# Reading a tyrosine-centred surface on a Sel1 repeat protein

One tyrosine dominates this site. It lies on a helix of a Sel1 repeat protein from Candidatus Methanomethylophilus sp. 1R26, and all three binding loops of a nanobody touch it. Every structure and outcome below is computed; nothing has been measured, so each change in binding is a forecast.

Target sequence: MYNLAVMYHEGEGVPKDPQKAAEWYGKASDAGHPEAQYNLGLMLLYGNEIPADPQKALSLFEKAAKAGVQDAKDAMKLARERLSDPEQ

Starting nanobody, numbered sequentially along the chain: QVQLQESGGGLVQAGGSLRLSCAASGRTSRIYLMGWFRQAPGKEREFVAAINSYFDVINYADSVKGRFTISRDNAKNTVYLQMNSLKPEDTAVYYCAASSSGLNFDREDYWGQGTQVTVSS

This is the structural model for those sequences.
Amino acid sequence: MYNLAVMYHEGEGVPKDPQKAAEWYGKASDAGHPEAQYNLGLMLLYGNEIPADPQKALSLFEKAAKAGVQDAKDAMKLARERLSDPEQ
Amino acid sequence: QVQLQESGGGLVQAGGSLRLSCAASGRTSRIYLMGWFRQAPGKEREFVAAINSYFDVINYADSVKGRFTISRDNAKNTVYLQMNSLKPEDTAVYYCAASSSGLNFDREDYWGQGTQVTVSS
């Protein structure tokens, strides 16, 4: 699941497809994969490839932080800032 | 992995302009934050400017505000630094950086080899 998400995200062996990458990251995230949680969180935080969703990004970063992804703590802070300023 | 290639450095008279470019290649889909640092001889590397893929400018160093402009092209994975009104104190090696975390820079991030900028008085 996670390796397939990375293949679609980077276009390795398949054409790049950020929507399929997010779907496979989502499946890996539901299975508890911490790096998939973090990566999907960044995609939703920045919103340059798929529609932004800072609330869902925050939830994913919380799971990744509990699983030991240190950068997820700083990512939660940024997601909260985006939620506090809901301007476009 | 991610590789960074800087270009656009050179020798310029004080008051002149240069535009630096940095193209990222390799596994670039997770490169959400890119920026520029510089290092003058005998000094520590200092932050110049950064921009994320949401086009937020993550500050400018006070010494370059109003003179330098950072921009990026997400489709080309390229960041630019337009340097105007150059001063001799801007003389340094300019380094491109790309964040591996997507949030901030550290020593374990991706760094280019640097491009020399020399501003003559």
């Amino acid at each position: 699941m996670y390796n397939l998400a990375v293949m679609y995200h980077e276009g390795e062996g398949v054409p790049k497809d950020p929507q399929k990458a997010a779907e496979w990251y989502g499946k890996a995230s539901d299975a508890g994969h911490p790096e998939a949680q973090y990566n999907l969180g960044l995609m939703l935080l920045y919103g340059n490839e798929i529609p932004a969703d800072p609330q869902k990004a925050l939830s994913l970063f919380e799971k990744a932080a509990k699983a030991g992804v240190q950068d997820a703590k700083d990512a939660m802070k940024l997601a909260r800032e985006r939620l506090s300023d809901p301007e476009q | 992995q991610v590789q960074l290639q800087e270009s656009g450095g050179g020798l310029v008279q004080a008051g002149g302009s240069l535009r630096l470019s940095c193209a990222a290649s390799g596994r670039t889909s997770r490169i959400y934050l890119m920026g520029w640092f510089r290092q003058a001889p005998g000094k520590e590397r200092e932050f110049v400017a950064a921009i994320n893929s949401y086009f937020d400018v993550i500050n400018y160093a006070d010494s370059v505000k109003g003179r330098f402009t950072i921009s990026r092209d997400n489709a080309k994975n390229t960041v630019y630094l337009q340097m105007n009104s150059l001063k001799p104190e801007d003389t340094a090696v300019y380094y491109c950086a790309a964040s591996s975390s997507g949030l901030n820079f550290d020593r374990e991030d991706y760094w280019g080899q640097g491009t020399q900028v020399t501003v003559s008085s």

That residue is the target's Tyr46. In the starting model, the binder's Tyr32 (CDR1), Asn52 and Tyr54 (CDR2) lie against it, and the backbone of Gly102 (CDR3) hydrogen-bonds to it. To one side are the target's acidic Glu10 and Glu12, facing CDR1. To the other are Asp71, Asp74 and Ala75, facing CDR3. The starting nanobody is the first working design.

## The CDR1 edge and the CDR3 tip

The first trial combines Arg30Lys with Leu103Trp. The binder's Arg30 hydrogen-bonds to the target's Asn39 and lies against it, while Leu103 rests on Asp71, Asp74 and Ala75. Can a lysine and a much larger ring take over?

The pair is predicted to destabilize the complex strongly, so the working design stays unchanged. The model finds no dependable placement for either new side chain. Tryptophan's bulk may be too much for the space leucine fills, but the trial cannot separate the two mutations.

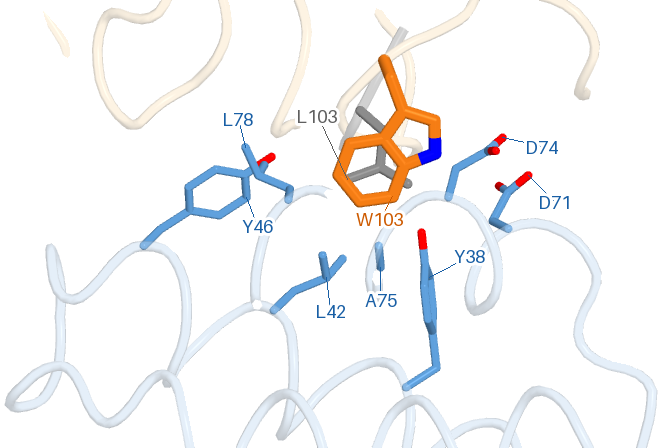
Close-up of Leu103Trp, with the old side chain in gray, the new one in orange and target residues including Tyr46, Asp74 and Ala75 in blue. Only one of the repeated predictions is pictured each time, with dashes for its possible hydrogen bonds; the description keeps to bonds found in a majority of the models.

What if Ser29Gly, Arg30Asn and Tyr54Trp arrive together? Ser29 is busy: its side chain hydrogen-bonds to the backbone of the target's His9 and to Glu10, and its own backbone also bonds to Glu10. Arg30 holds Asn39. Tyr54 lies against Tyr46 and reaches the backbone of Gln88.

This trio is also predicted to be strongly destabilizing, and none of it is kept. No reliable new contacts emerge. Glycine has no side chain with which to replace serine's hydrogen bonds, which is one likely cost among three unseparated changes.

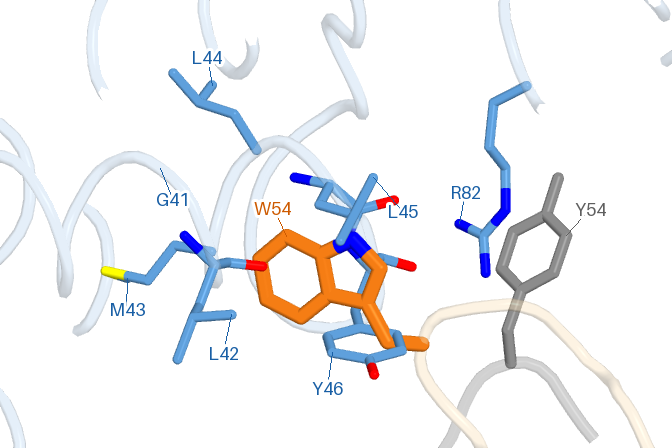
Close-up of Tyr54Trp, laid onto the earlier design's pose, with target residues including Tyr46 and Arg82.

The next trial makes two conservative changes, Thr28Ser and Asp56Glu. Thr28 gives a backbone hydrogen bond to the target's Glu10, and Asp56 forms a salt bridge with Arg82. Does either small change matter?

The variant scores level with the working design, which is therefore left as it was. Ser28 now makes only slight contact with Glu10, while Glu56 keeps the salt bridge. Aspartate and glutamate carry the same negative charge, which probably explains why Arg82 accepts both.

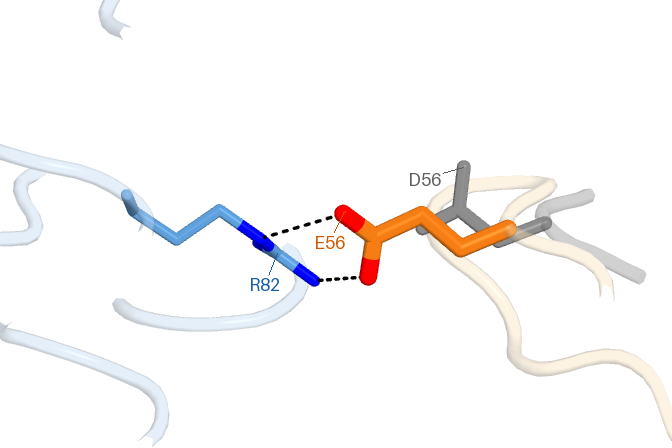
Close-up of Asp56Glu beside the target's Arg82.

## Close against Tyr46

Gly102 sits in CDR3, where its backbone hydrogen-bonds to the target's Tyr46. What follows from the single mutation Gly102Leu?

It is predicted to destabilize the complex, and glycine stays. The modelled position of Leu102 is too uncertain to read. Because this mutation stands alone, the loss belongs to it; a likely reason is that a bulky side chain crowds a spot where glycine has none.

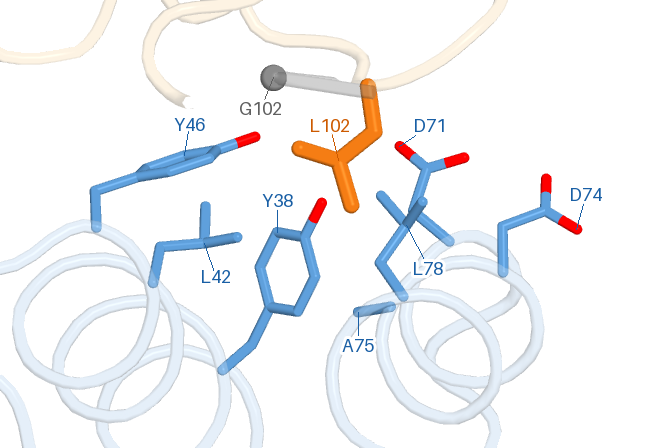
Close-up of Gly102Leu, with target residues including Tyr38, Leu42 and Tyr46.

Now consider Ser29Arg with Ser53Met. Ser29 holds His9 and Glu10 as before, whereas Ser53 in CDR2 makes only glancing contact with Tyr46 and Asn48. Might a positive charge near Glu10 help?

The double mutant scores below the working design in the predictions, and neither change is carried forward. No trustworthy contacts can be assigned to Arg29 or Met53. Arginine's charge should suit Glu10, but its size may not suit a place held by small serine; methionine's share is unknown.

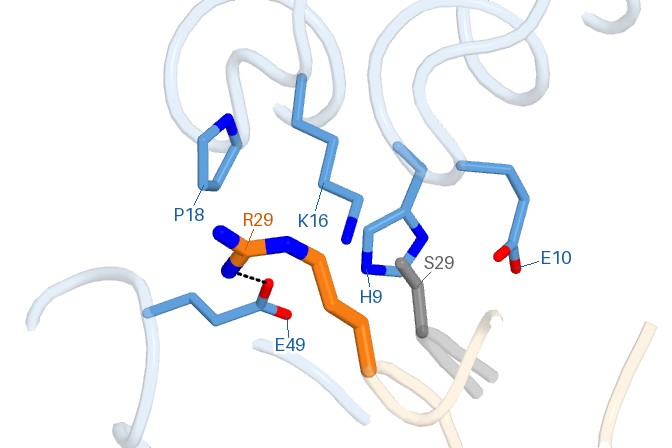
Close-up of Ser29Arg, with target residues including His9, Glu10 and Lys16.

Tyr32, in CDR1, lies against the target's Leu42 and Tyr46. Tyr32Ile keeps a hydrophobic side chain but removes the ring. Is greasiness enough?

Apparently not: this lone mutation is predicted to destabilize the complex strongly, and Tyr32 remains. The new side chain has no well-defined place in the model. The likely loss is the broad aromatic face that tyrosine offers to Tyr46, which isoleucine cannot supply.

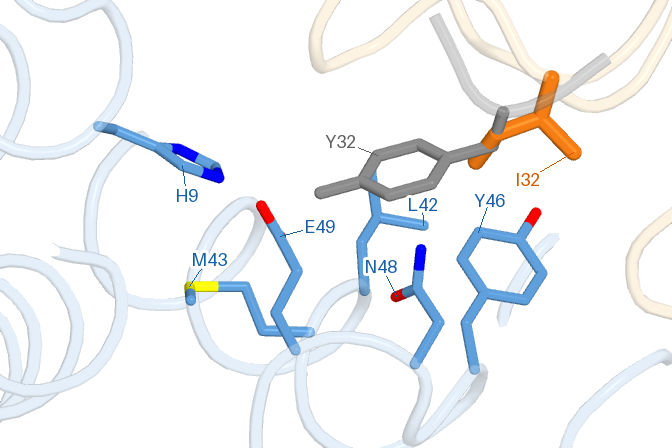
Close-up of Tyr32Ile, with target residues including Leu42, Met43 and Tyr46.

## The patch around Asp74 and Ala75

Leucine and isoleucine have the same number of atoms, branched differently. Leu103 in CDR3 rests on the target's Asp71, Asp74 and Ala75. Does Leu103Ile change anything?

Yes. The mutation is predicted to stabilize the complex, and it enters the working design. Ile103 touches Asp74, Ala75 and Leu78, giving up Asp71. Exchanging an acidic neighbour for a hydrophobic one is a plausible source of the gain.

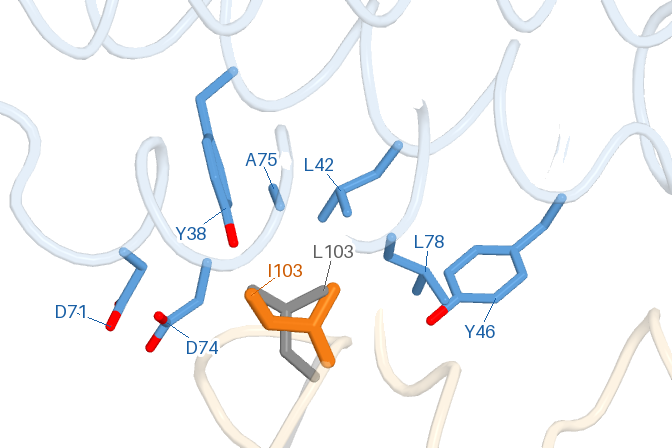
Close-up of Leu103Ile, with target residues including Asp71, Asp74, Ala75 and Leu78.

What happens if that position goes back, as Ile103Leu, while Tyr54Phe is added? In the working design Ile103 contacts Asp74, Ala75 and Leu78, and Tyr54 lies against Tyr46 and Asn48.

The combination scores below the working design, so Ile103 and Tyr54 are retained. In the predicted complex Leu103 loses Leu78, and Phe54 trades Asn48 for Arg82 while staying on Tyr46. The loss of Leu78 agrees with the previous trial, though Tyr54Phe may contribute too.

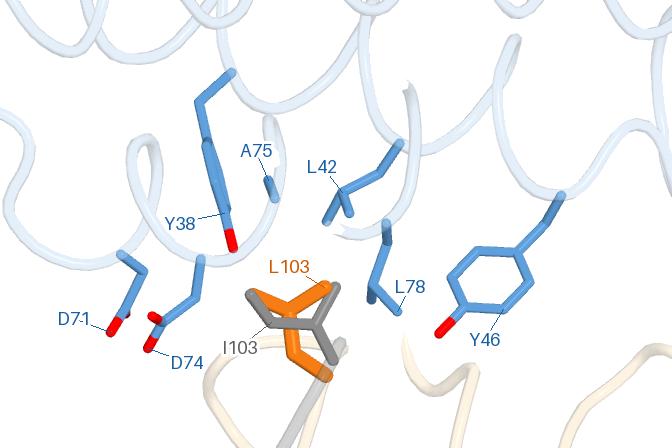
Close-up of Ile103Leu, with target residues including Asp74, Ala75 and Leu78.

## CDR2 across Tyr46, with its neighbours

Asn52 in CDR2 lies against Tyr46, and Asn104 in CDR3 hydrogen-bonds to the target's Asp74. How does the interface respond to Asn52Ile plus Asn104Phe, two hydrophobic replacements?

The pair is predicted to be strongly destabilizing and is not kept. Neither new residue can be placed with confidence. Phenylalanine's side chain cannot form a hydrogen bond like asparagine's to Asp74, a likely part of the cost, but the effect of Asn52Ile is not isolated.

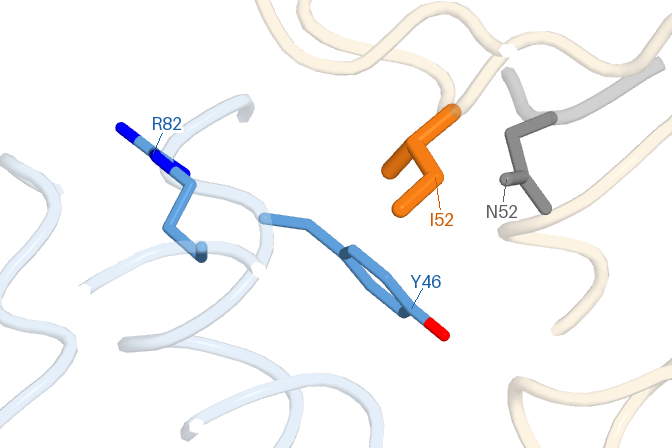
Close-up of Asn52Ile, with the target's Tyr46 and Arg82.

A different pair follows: Tyr32Met and Asn104Asp. Tyr32 still lies on Leu42 and Tyr46, and Asn104 still bonds to Asp74. Would a flexible hydrophobic chain and an acid do as well?

Far from it, according to the model: the variant scores far below the working design, which keeps both original residues. The new contacts are unresolved. Asp104 would bring a negative charge towards Asp74, so repulsion may add to the loss of Tyr32's ring.

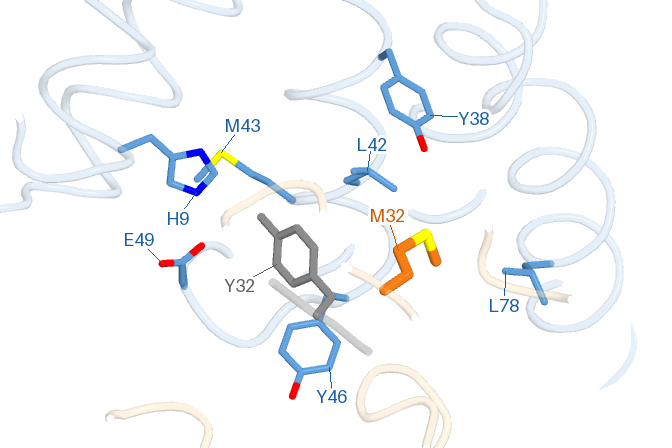
Close-up of Tyr32Met, with target residues including Leu42, Met43 and Tyr46.

Tyr32His, Tyr54Leu and Gly102Lys come next as a set. The old residues all meet Tyr46: Tyr32 while also touching Leu42, Tyr54 while also touching Asn48, and Gly102 through its backbone. Can the binder settle differently and still hold on?

It does settle differently, but the set is predicted to destabilize the complex and is left out. The pose shifts. His32 hydrogen-bonds to Glu10, Leu54 moves to His9, Glu10 and Lys16, Lys102 lies along Tyr38, Asn39 and Leu42, and the binder's Phe55 reaches His9, Asn39 and Leu42. Meanwhile Arg27 loses Glu10 and its salt bridge with Glu12, and Ser29 loses its bond to His9's backbone. Those lost polar contacts may outweigh the new ones.

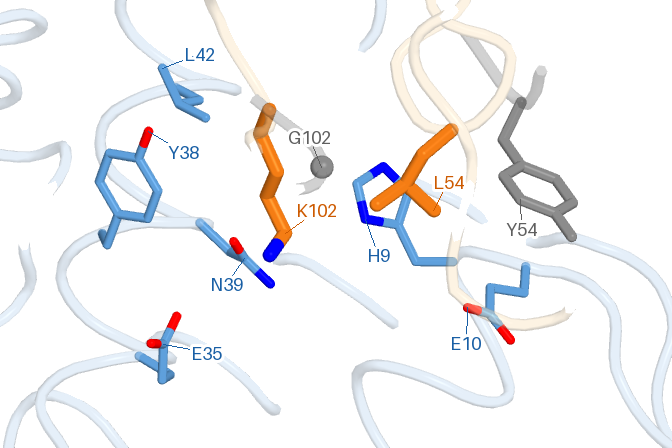
Close-up of Tyr54Leu and Gly102Lys, with the old binder laid onto the new pose and target residues including His9, Glu10 and Asn39.

Ser53Ala and Phe55Val make CDR2 smaller. In the working design Ser53 has no steady contact, while Phe55 lies against the target's Tyr46 and Arg82. Is trimming that ring a loss?

The two together are predicted to stabilize the complex, and both join the working design. Yet Val55 makes no steady contact, Ala53 only brushes Tyr46 and Asn48, and Arg30 gains a contact with Val6. These contacts do not explain the improvement well, and the trial cannot say which mutation matters.

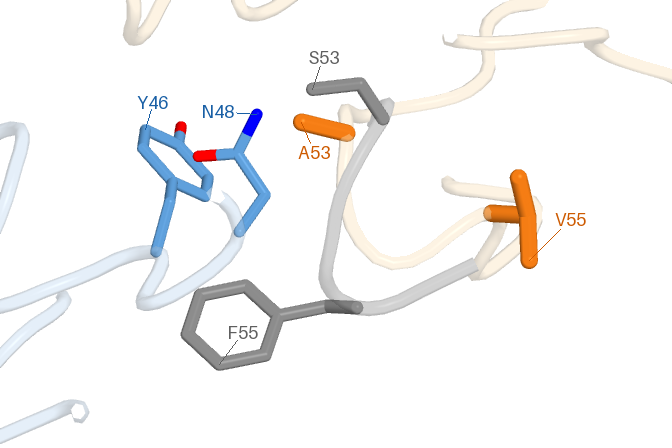
Close-up of Phe55Val and Ser53Ala, with the old binder laid onto the new pose beside the target's Tyr46 and Asn48.

If contact with Tyr46 is useful, what about larger rings, through Asn52Phe and Ser101Tyr? Asn52 lies on Tyr46; Ser101 in CDR3 touches Asp71 and gives a backbone hydrogen bond to Tyr38.

The forecast is a large destabilization, and neither ring is adopted. Phe52 touches both Tyr46 and Leu78, Tyr54 gains Asn48, and Val55 gains Tyr46 and Arg82. Tyr101 keeps the Tyr38 bond but leaves Asp71. The contact list alone does not account for so large a drop; added bulk at two places is a possible cause.

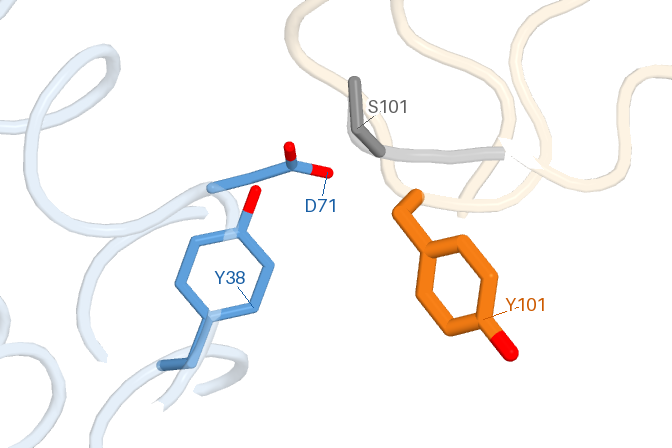
Close-up of Ser101Tyr, with the target's Tyr38 and Asp71.

The following trial joins Ala53Ser, Tyr54Ile and Asp106Tyr. Ala53 only brushes Tyr46 and Asn48, Tyr54 lies on Tyr46 and Arg82, and Asp106 in CDR3 has no steady partner. What does this mixture do?

It is predicted to stabilize the complex, and all three mutations are carried forward, which restores the original serine at 53. Ile54 keeps Tyr46 but not Arg82, and Ser53 touches what Ala53 did. Tyr106 hydrogen-bonds to Gln70 and Asp71; Ser101 and Asn104 also gain hydrogen bonds to Asp71, and Ile103 exchanges Asp71 for Leu42. Replacing an acid near Asp71 with a polar ring is a likely help, though not a proven one.

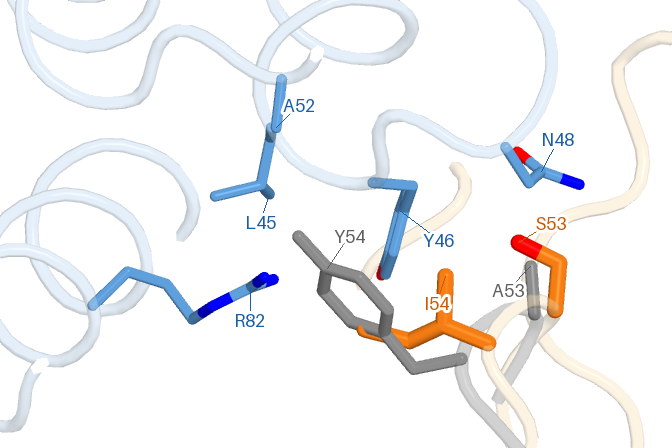
Close-up of Tyr54Ile and Ala53Ser, with target residues including Tyr46, Asn48 and Arg82.

Could Asn52Arg and Ser53Ile improve the same loop? Asn52 rests on Tyr46, and Ser53 has its usual faint contact with Tyr46 and Asn48.

The model says no: the variant scores far below the working design, and both old residues stay. Arg52 has only weak contact with Tyr46 and Leu78, and Ile53 has none that lasts, although Val55 now meets Tyr46. Asparagine's firmer hold on Tyr46 is probably missed.

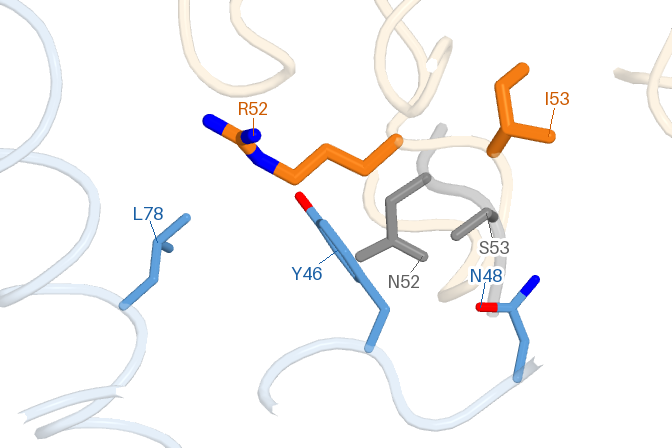
Close-up of Asn52Arg and Ser53Ile, with the target's Tyr46, Asn48 and Leu78.

## The two acidic sides

At one side, Arg27 lies against the target's Glu10 and Glu12 and forms a salt bridge with Glu12. At the other, Tyr106 bonds to Gln70 and Asp71. What do Arg27Leu and Tyr106Ser do together?

They are predicted to destabilize the complex strongly, so Arg27 and Tyr106 remain. No firm picture of the new contacts is available. Leucine has no charge to pair with Glu12, and serine is far smaller than tyrosine; either could contribute.

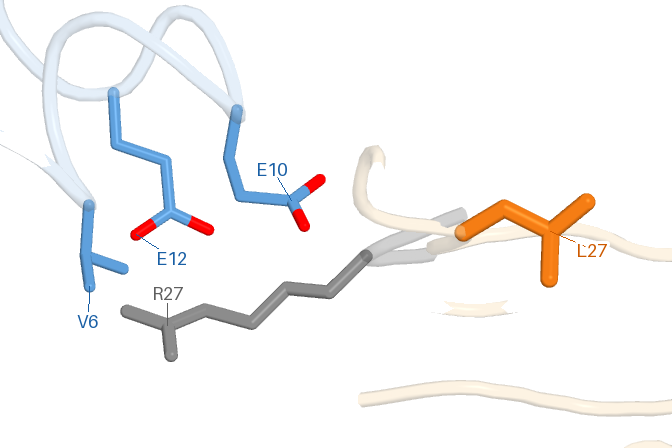
Close-up of Arg27Leu, laid onto the earlier design's pose, with the target's Val6, Glu10 and Glu12.

Finally, Ile103 now touches Leu42, Asp74, Ala75 and Leu78. How does this mixed patch take an acid, in the single mutation Ile103Asp?

The predicted effect is strongly destabilizing, and isoleucine stays. Asp103 has no dependable modelled position. A negative charge suits neither the hydrophobic residues nor nearby Asp74, and here no second mutation shares the blame.

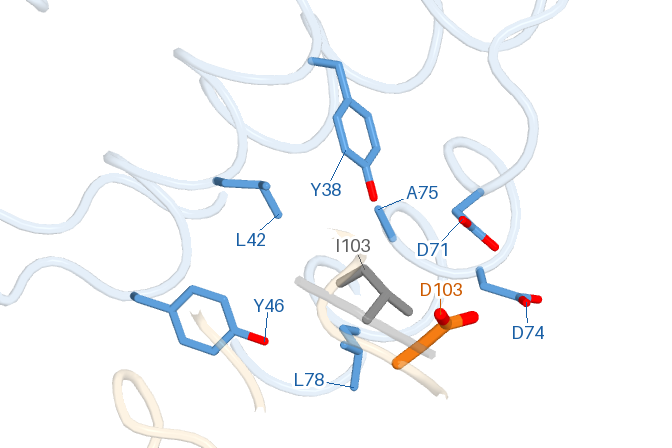
Close-up of Ile103Asp, laid onto the earlier design's pose, with target residues including Leu42, Asp74, Ala75 and Leu78.

## What the predictions favor on this surface

The overall best is the working design after Ala53Ser, Tyr54Ile and Asp106Tyr. It differs from the start by Tyr54Ile, Phe55Val, Leu103Ile and Asp106Tyr, and is predicted to bind far better, with moderate confidence in its interface.

Final sequence: QVQLQESGGGLVQAGGSLRLSCAASGRTSRIYLMGWFRQAPGKEREFVAAINSIVDVINYADSVKGRFTISRDNAKNTVYLQMNSLKPEDTAVYYCAASSSGINFYREDYWGQGTQVTVSS

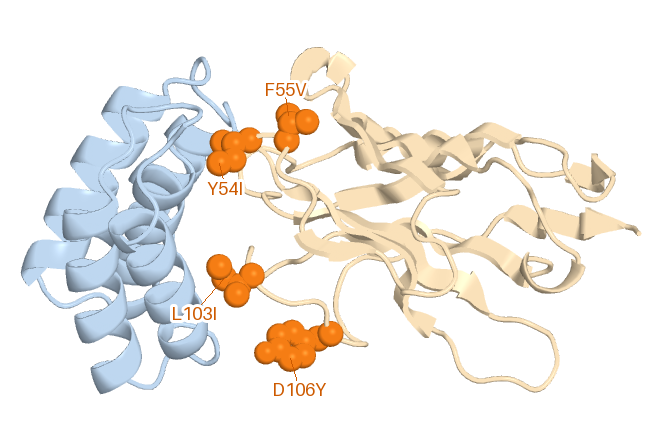
The whole final complex, target in pale blue and binder in pale orange, with the side chains that differ from the start as orange spheres.

The predictions favor an aromatic residue at binder position 32, against the target's Tyr46 and Leu42. Isoleucine fails there alone, and methionine and histidine fail in company. Position 103 favors a mid-sized, branched hydrophobic residue: isoleucine beats leucine, aspartate is costly, and tryptophan appears only in a poor pair. Position 102 favors glycine.

Other lessons are less certain because mutations came together. Asn52 looks worth keeping, since isoleucine, phenylalanine and arginine all sit in much weaker variants. So do Asn104, near Asp74 and Asp71, and small Ser29, beside His9 and Glu10. Arg27 offers the positive charge that Glu12 calls for, and an acid at 56, of either length, answers Arg82. Tyr106 seems to suit Gln70 and Asp71. Ile54 and Val55 belong to improved combinations, but their separate worth is unknown.

The things to avoid are extra negative charge near Asp71 and Asp74, bulk at 102, and judging a design by its number of contacts: some variants gain several and are still predicted to bind worse.